The target is a translation elongation factor EFTu-like domain-containing protein, or possibly one domain of it: MKEVEIGVVQDYFSRIGVAAIEITSGTLRVGDKVHFLGHTTDFTEEIKSMQIEHDEVDEAKAGDSVGIKVSDRVRANDKVFKVIEE

The starting binder is an antibody Fv: VH: QVQLQQSGPRLVRPSQTLSLTCAISGDSVTNREASWSWIRQSPSRGLEWLGRTAYVFGWYDDYAVSVKSRITVNPDTSRNQFTLQLNSVTPEDTALYYCARVPRGRGGPGYAFDYWGQGTLVTVSS VL: QSALTQPASVSGSPGQSITISCTGTSSDVENLDNLSWYQQHPDKAPKVLLYEVSKRPSGVSSRFSGSKSGNTASLTISGLQAEDQADYHCSSDARREKFVFGGGTKLTVL

Structure prediction before any mutation:
Amino acid sequence: MKEVEIGVVQDYFSRIGVAAIEITSGTLRVGDKVHFLGHTTDFTEEIKSMQIEHDEVDEAKAGDSVGIKVSDRVRANDKVFKVIEE
Amino acid sequence: QVQLQQSGPRLVRPSQTLSLTCAISGDSVTNREASWSWIRQSPSRGLEWLGRTAYVFGWYDDYAVSVKSRITVNPDTSRNQFTLQLNSVTPEDTALYYCARVPRGRGGPGYAFDYWGQGTLVTVSS
Amino acid sequence: QSALTQPASVSGSPGQSITISCTGTSSDVENLDNLSWYQQHPDKAPKVLLYEVSKRPSGVSSRFSGSKSGNTASLTISGLQAEDQADYHCSSDARREKFVFGGGTKLTVL
Repeated sequence: MKEVEIGVVQDYFSRIGVAAIEITSGTLRVGDKVHFLGHTTDFTEEIKSMQIEHDEVDEAKAGDSVGIKVSDRVRANDKVFKVIEE
Repeated sequence: QVQLQQSGPRLVRPSQTLSLTCAISGDSVTNREASWSWIRQSPSRGLEWLGRTAYVFGWYDDYAVSVKSRITVNPDTSRNQFTLQLNSVTPEDTALYYCARVPRGRGGPGYAFDYWGQGTLVTVSS
Repeated sequence: QSALTQPASVSGSPGQSITISCTGTSSDVENLDNLSWYQQHPDKAPKVLLYEVSKRPSGVSSRFSGSKSGNTASLTISGLQAEDQADYHCSSDARREKFVFGGGTKLTVL
């Protein structure tokens, strides 16, 4: 398997291109690639930064809500997969 | 039980700023599982979403294209409320204004307005 | 300039089933997965009936059901009752705006 599900999109703020994501399992780190997937969404983004609570963080775990800058629109309930090279 | 209580003037002169307040009880304006919207209703335009504010990892807003040059939605955490400011109003801004909550994540449907204020009829007239 | 189109009015008799349509007419509404329905009685705020096309919040009668096919969503009211006489609105997310509303449908119960 090339991907593991790690979260779900909660919201998207189009003025600034930021996705709000709830991490539901596993660990996500700056430098990881994530795949956003839904009925109108299918793209991969390299995480260059993450925010929790106003603070930039290097790591997010299950239970965290994080902000990630994205290059295209996402919608609530789109799934988020961590890409594992293979 | 979430309740949204609106207040503000019912008459505004053309070119002035329309300001309305929505006070929240039973929830917090900083609730990360919700966002806070303003919507208006008129006979000619029906229901129109105007804009929102949300607290996630900071305050964020979105505005409808039709009003984005004139609108601000501001949270007030100390009073647990949020406000609408609509600048440079004309008679076409005459409408019944509502505030509403949109829940997210575990809080409910992510694209539905589950609690509404009582409505404020604002007339823009000289 | 509504991205969602509803019939202006529909009517039915007590006990019948009626359907109200909501059609995405703009490329800004990419699909209707997040479509919601609201009932509004005179002088009252709208009340949510359905979300995500067909999901019903707690306290909403099972007489209200929803479906979609292609770019058209439908609200069906079965066992029509006098108190169902109201305005009905659909709403969805859209590409350029967070939320858009349909023009509304007045339901008359005869």

The site spans several strands and their adjoining loops. Heavy CDR2 lies across a largely hydrophobic patch formed by F13, V18, A20, V66 and G67, with E53 and H54 at its rim. The light chain faces a more polar surface around H39, T40, R73 and R75, and both chains reach D11.

Binder residues are labelled heavy or light and numbered sequentially along each chain, while unlabelled residues belong to the target. Each trial starts from the parent, meaning the best design so far. The structures and all effects on binding are computed predictions, not measurements.

## Trial 1: heavy Y60N

Heavy Y60, in CDR2, rests against F13 and I16. With asparagine there, the variant is predicted to be a better binder than the parent, and the swap is carried forward. Heavy N60 keeps F13 and lets go of I16, while heavy Y55, V56 and F57 gain contact with E53, A20 and F13, respectively. A smaller side chain probably lets the rest of the loop settle more closely.

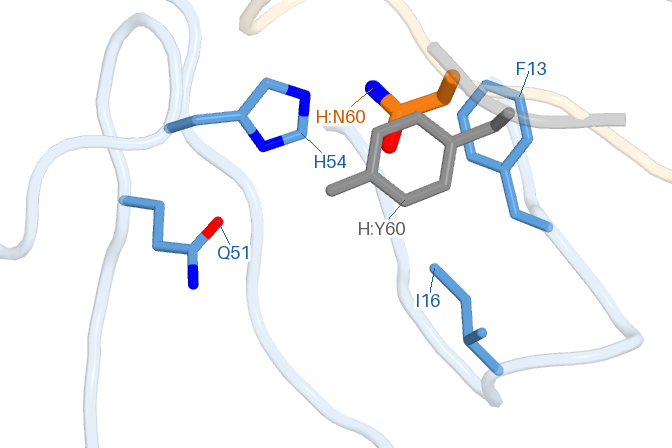
Heavy Y60N beside F13, I16, Q51 and H54, with the old side chain gray, the new one orange and target residues blue. Each close-up shows one of several predicted models, with close polar atoms joined by dashes; the discussion ignores those that don't recur across predictions.

## Trial 2: heavy F57P/N60V and light R95S

Heavy F57 covers the hydrophobic patch and makes backbone hydrogen bonds with E53 and H54. Heavy N60 touches F13, and light R95 pairs with D72 while lying against R73. Together, the swaps give a probable large impairment. The proline contacts only E53, the valine reaches F13 and I16, and the serine keeps R73 without the D72 salt bridge. I suspect the lost aromatic ring, though this trial cannot separate the swaps.

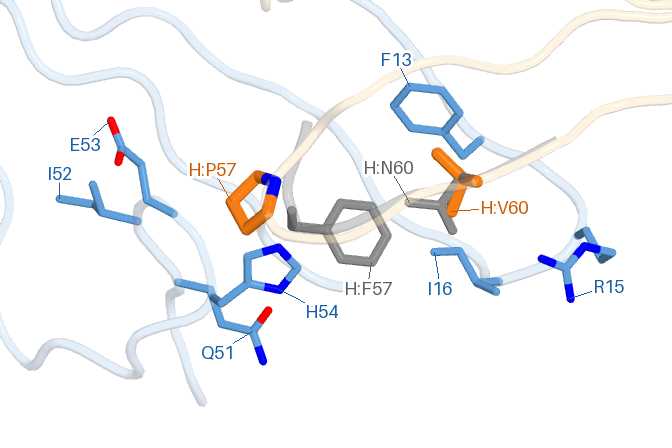
Heavy F57P/N60V near F13, I16, E53 and H54, with the old binder laid onto the new pose.

## Trial 3: light D93Q

Light D93, in CDR3, forms salt bridges with R73 and R75. With glutamine in its place, the Fv should bind far less avidly than the parent. Light Q93 only grazes R73, R75 and A76. A neutral amide is presumably a poor substitute for a carboxylate beside these arginines.

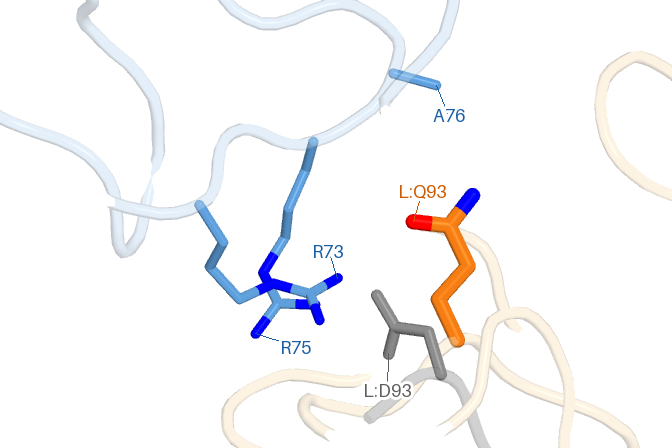
Light D93Q with R73, R75 and A76.

## Trial 4: light K98I

Light K98, also in CDR3, pairs with D11 and hydrogen-bonds to the Y12 backbone. The swap to isoleucine is flagged for a large predicted loss of affinity. Light I98 merely brushes Y12 and S14. The likely problem is that a short, branched hydrocarbon supplies neither lysine's charge nor its hydrogen bond donor.

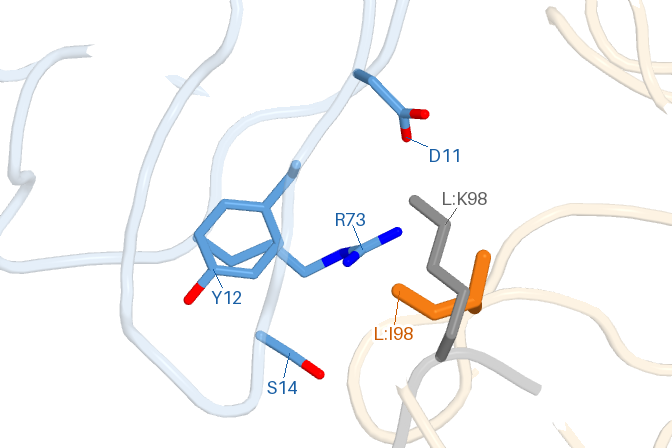
Light K98I with D11, Y12, S14 and R73.

## Trial 5: heavy G58K/R104Y/G105L

Heavy G58 skims E53 and H54. In CDR3, heavy R104 forms a salt bridge with D11 and bonds to the Q10 backbone, while heavy G105 just reaches N77. The net effect of the swaps is to reduce predicted binding. The tyrosine hydrogen-bonds to D11, the leucine meets V8 and N77, and the lysine finds no firm partner. Heavy F57 loses its hold on H54, so a disturbed CDR2 may outweigh the new contacts, but no single swap can be blamed.

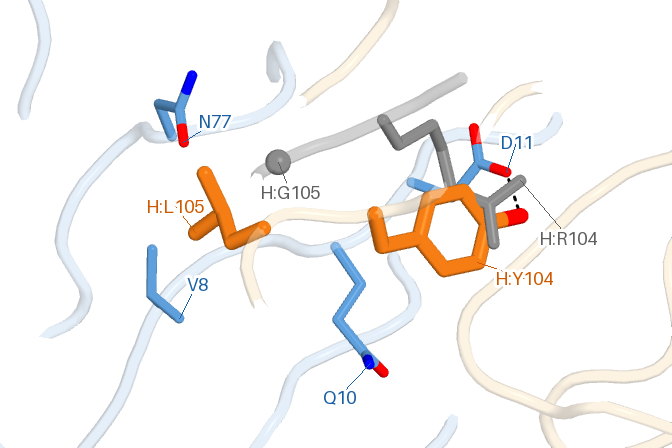
Heavy R104Y/G105L with V8, Q10, D11 and N77.

## Trial 6: light D93S

Serine now replaces light D93, the partner of R73 and R75. This variant is predicted to be a far worse binder than the parent. Light S93 hydrogen-bonds to R73, and light E30 picks up a salt bridge to R75, apparently without making up the difference. Since a longer and a shorter neutral residue both fare badly, the negative charge here is probably what matters.

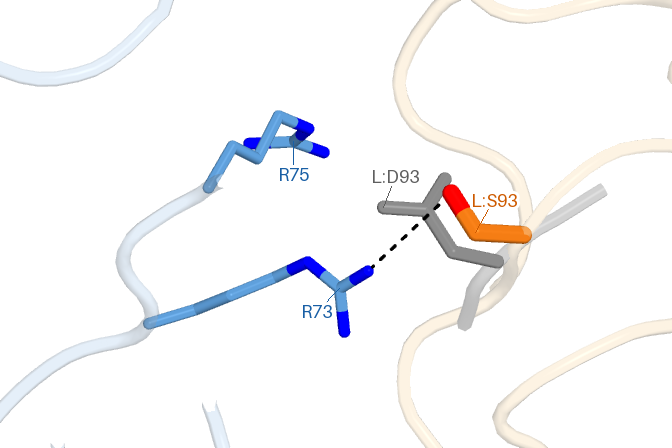
Light D93S with R73 and R75.

## Trial 7: light A94D

Next door, light A94 makes only glancing contact with R73. Aspartate here is a probable impairment. It forms no salt bridge and stays at the fringe of R73. Elsewhere, heavy Y55 moves from E53 to H54 and heavy V56 leaves A20. The local contacts do not explain the result.

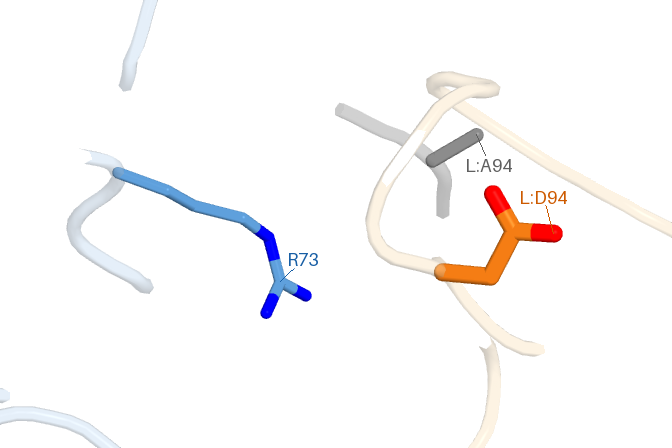
Light A94D beside R73.

## Trial 8: heavy F57R

Arginine replaces heavy F57, which contacts F13, V18, A20, Q51, H54, V66 and G67. The resulting Fv is expected to bind far less avidly than the parent. Heavy R57 keeps only V18, Q51 and G67, and the backbone bonds to E53 and H54 disappear. Arginine has the length, but its charged tip likely suits this greasy surface much less than a phenyl ring does.

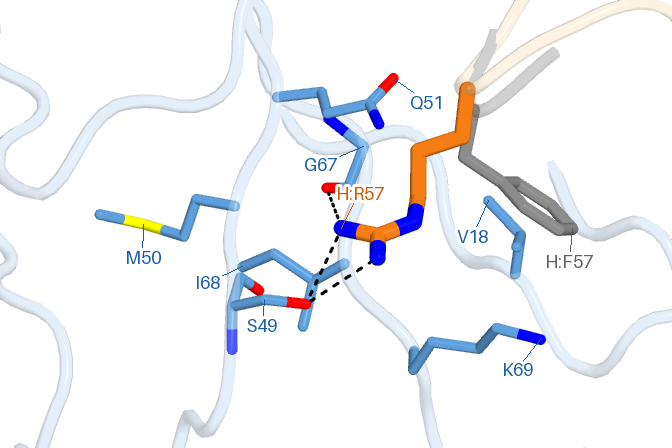
Heavy F57R near V18, Q51 and G67, with the old binder superposed on the new pose.

## Trial 9: light N31S/R95E/R96Y

Light N31, in CDR1, holds R75 through both side chain and backbone. Light R95 pairs with D72, and light R96 brushes S14. The combination is flagged for a predicted loss of affinity. The serine retains only the backbone bond, the glutamate lies against R73 without a salt bridge, and the tyrosine has no lasting contact. The lost polar links to R75 and D72 could each contribute.

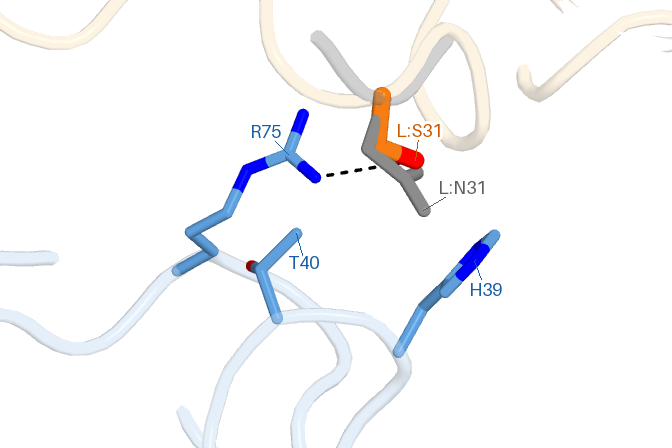
Light N31S near H39, T40 and R75, with the old binder laid onto the new pose.

## Trial 10: light K98F

Phenylalanine takes the place of light K98, which engages D11 and the Y12 backbone. What this does is reduce predicted binding. The ring lies against Y12, S14 and R73, and the pose shifts. That packing may explain why it costs less than isoleucine, but neither residue replaces the salt bridge to D11.

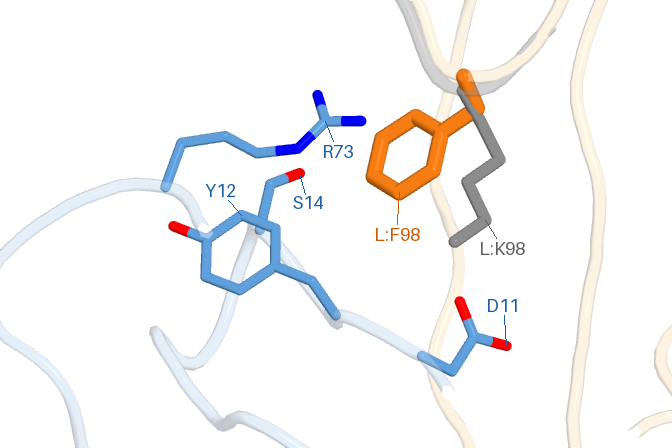
Light K98F near D11, Y12, S14 and R73, with the old binder superposed on the new pose.

## Trial 11: heavy R52N

Heavy R52, in CDR2, also pairs with D11 and bonds to the Y12 backbone, and it leans on F13. The asparagine variant is modelled as a worse binder than the parent. Heavy N52 makes no persistent contact with the target, probably because it is too short to span the gap and has no charge to attract D11.

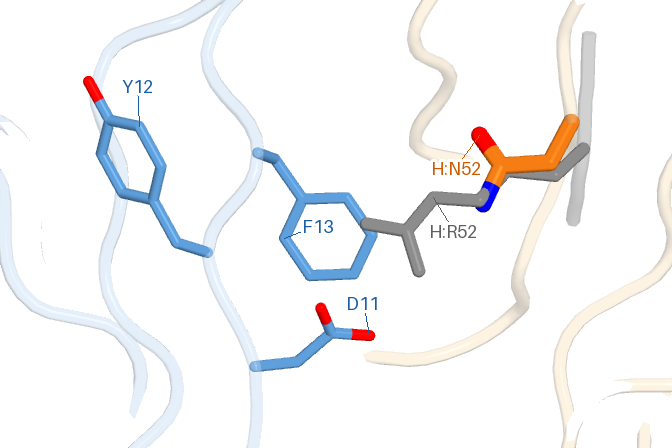
Heavy R52N with D11, Y12 and F13.

## Trial 12: light N31E

Light N31, hydrogen-bonded to R75, now changes alone, to glutamate. The prediction is a probable impairment. Light E31 lies against H39 and T40 and keeps the backbone bond to R75, but forms no salt bridge, and the pose shifts. As with serine, the side-chain bond to R75 is gone, which suggests that asparagine's geometry matters more here than an opposite charge.

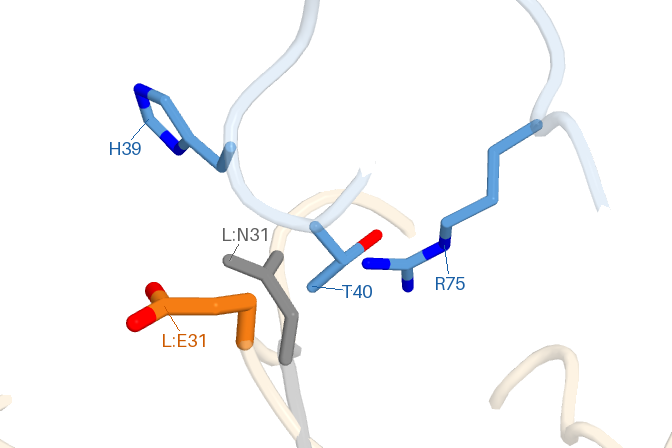
Light N31E near H39, T40 and R75, with the old binder laid onto the new pose.

## Trial 13: heavy N60R

Heavy N60 touches only F13. With arginine there, the Fv should bind less avidly than the parent. Heavy R60 reaches I16 as the starting tyrosine does, while heavy Y55 loses E53 and heavy V56 loses A20. This roughly reverses the first trial and supports the idea that bulk here unseats the neighbouring loop residues.

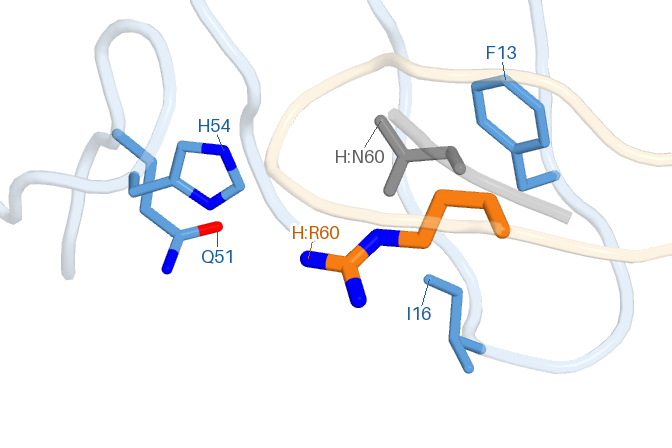
Heavy N60R with F13, I16, Q51 and H54.

## Trial 14: heavy N60V/R104L/G110V

Heavy N60 sits on F13, heavy R104 engages Q10 and D11, and heavy G110, in CDR3, has no stable contact. These swaps are flagged for a predicted gain in affinity, and all three pass into the parent. Heavy V60 keeps F13, heavy L104 rests against D11 without a salt bridge, and heavy V110 meets A76. Heavy G105 also gains a backbone-to-backbone hydrogen bond with Q10. A closer fit of CDR3 may repay the lost charge pair, although the credit cannot be divided among the swaps.

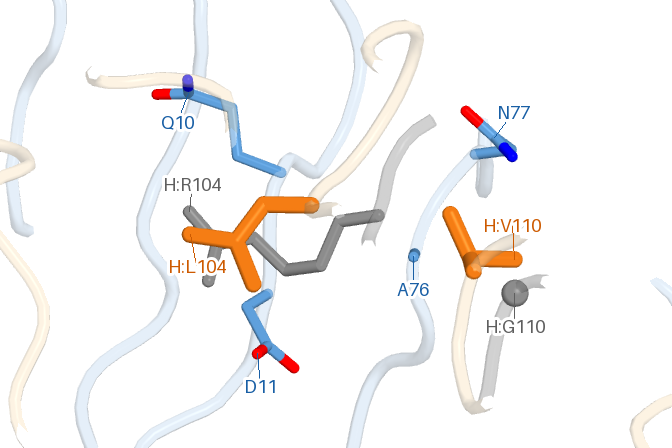
Heavy R104L/G110V with Q10, D11, A76 and N77.

## Trial 15: light D33E

Light D33, in CDR1, hydrogen-bonds to H39. Lengthening it to glutamate leaves predicted binding about as it was, so the parent keeps aspartate. Light E33 retains H39 and adds a salt bridge to R75, but light N31 trades its side-chain bond to R75 for a backbone one, and light A94 loses its backbone bond to R73. The gains and losses plausibly cancel.

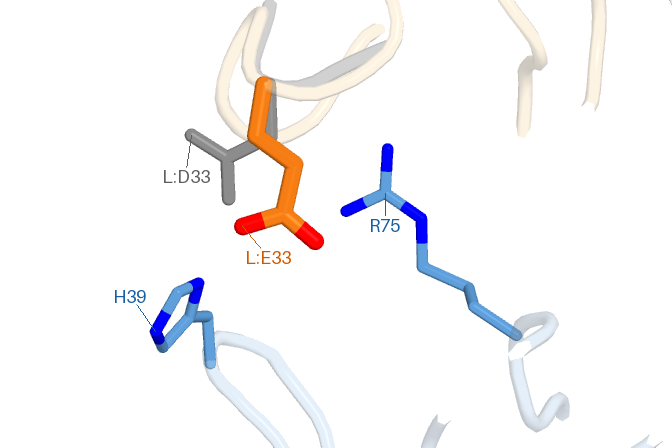
Light D33E with H39 and R75.

## Trial 16: light N34Y

Light N34, next along CDR1, scarcely reaches R75. The tyrosine variant is predicted to be a better binder than the parent, and the swap is kept. Light Y34 lies against R75, heavy Y111 gains a hydrogen bond to D11, and light N31 meets T40. Aromatic rings pair well with arginine's flat, charged group, so this probably adds packing while leaving R75 its polar partners.

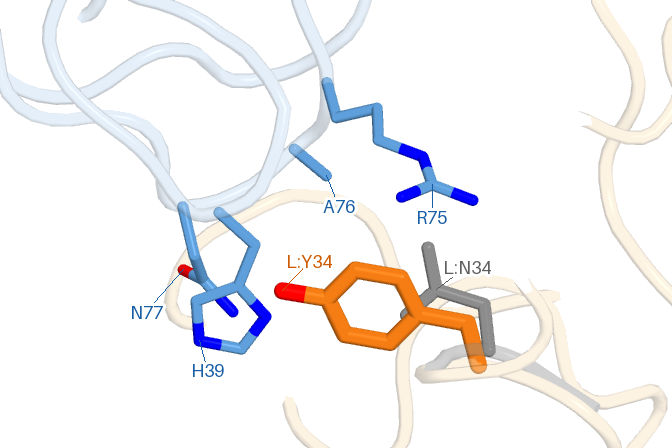
Light N34Y with H39, R75, A76 and N77.

## What the target wants

The best design overall carries heavy Y60V/R104L/G110V and light N34Y relative to the start, and is predicted to bind far better, with a confidently modelled interface.

Its sequence is: VH: QVQLQQSGPRLVRPSQTLSLTCAISGDSVTNREASWSWIRQSPSRGLEWLGRTAYVFGWVDDYAVSVKSRITVNPDTSRNQFTLQLNSVTPEDTALYYCARVPLGRGGPVYAFDYWGQGTLVTVSS VL: QSALTQPASVSGSPGQSITISCTGTSSDVENLDYLSWYQQHPDKAPKVLLYEVSKRPSGVSSRFSGSKSGNTASLTISGLQAEDQADYHCSSDARREKFVFGGGTKLTVL

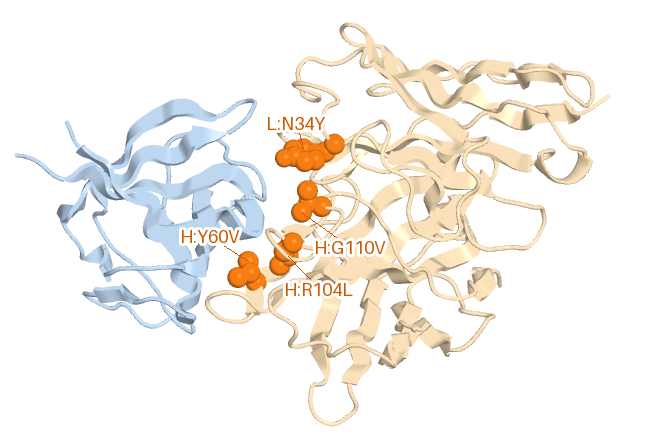
The final complex, with the target pale blue, the binder pale orange and side chains that differ from the start as orange spheres.

The predictions favor a hydrophobic anchor flanked by well-placed charges. Heavy F57 supplies the aromatic ring over V18, A20, V66 and G67. Heavy R52 and light K98 bring long, positive side chains to D11 and the Y12 backbone, and light D93 brings a carboxylate to R73 and R75. Around R75, the preferred additions are an amide at light 31 and a tyrosine ring at light 34, with either acidic residue tolerated at light 33. Heavy 60 does best with a compact side chain, and aliphatic residues at heavy 104 and 110 are favored when they come together with heavy V60.

The predictions argue against removing the anchor ring, neutralizing heavy R52, light K98 or light D93, or putting bulk at heavy 60. They also discourage adding acids at light 31 or 94, where the carboxylate finds no salt bridge despite the target's nearby arginines.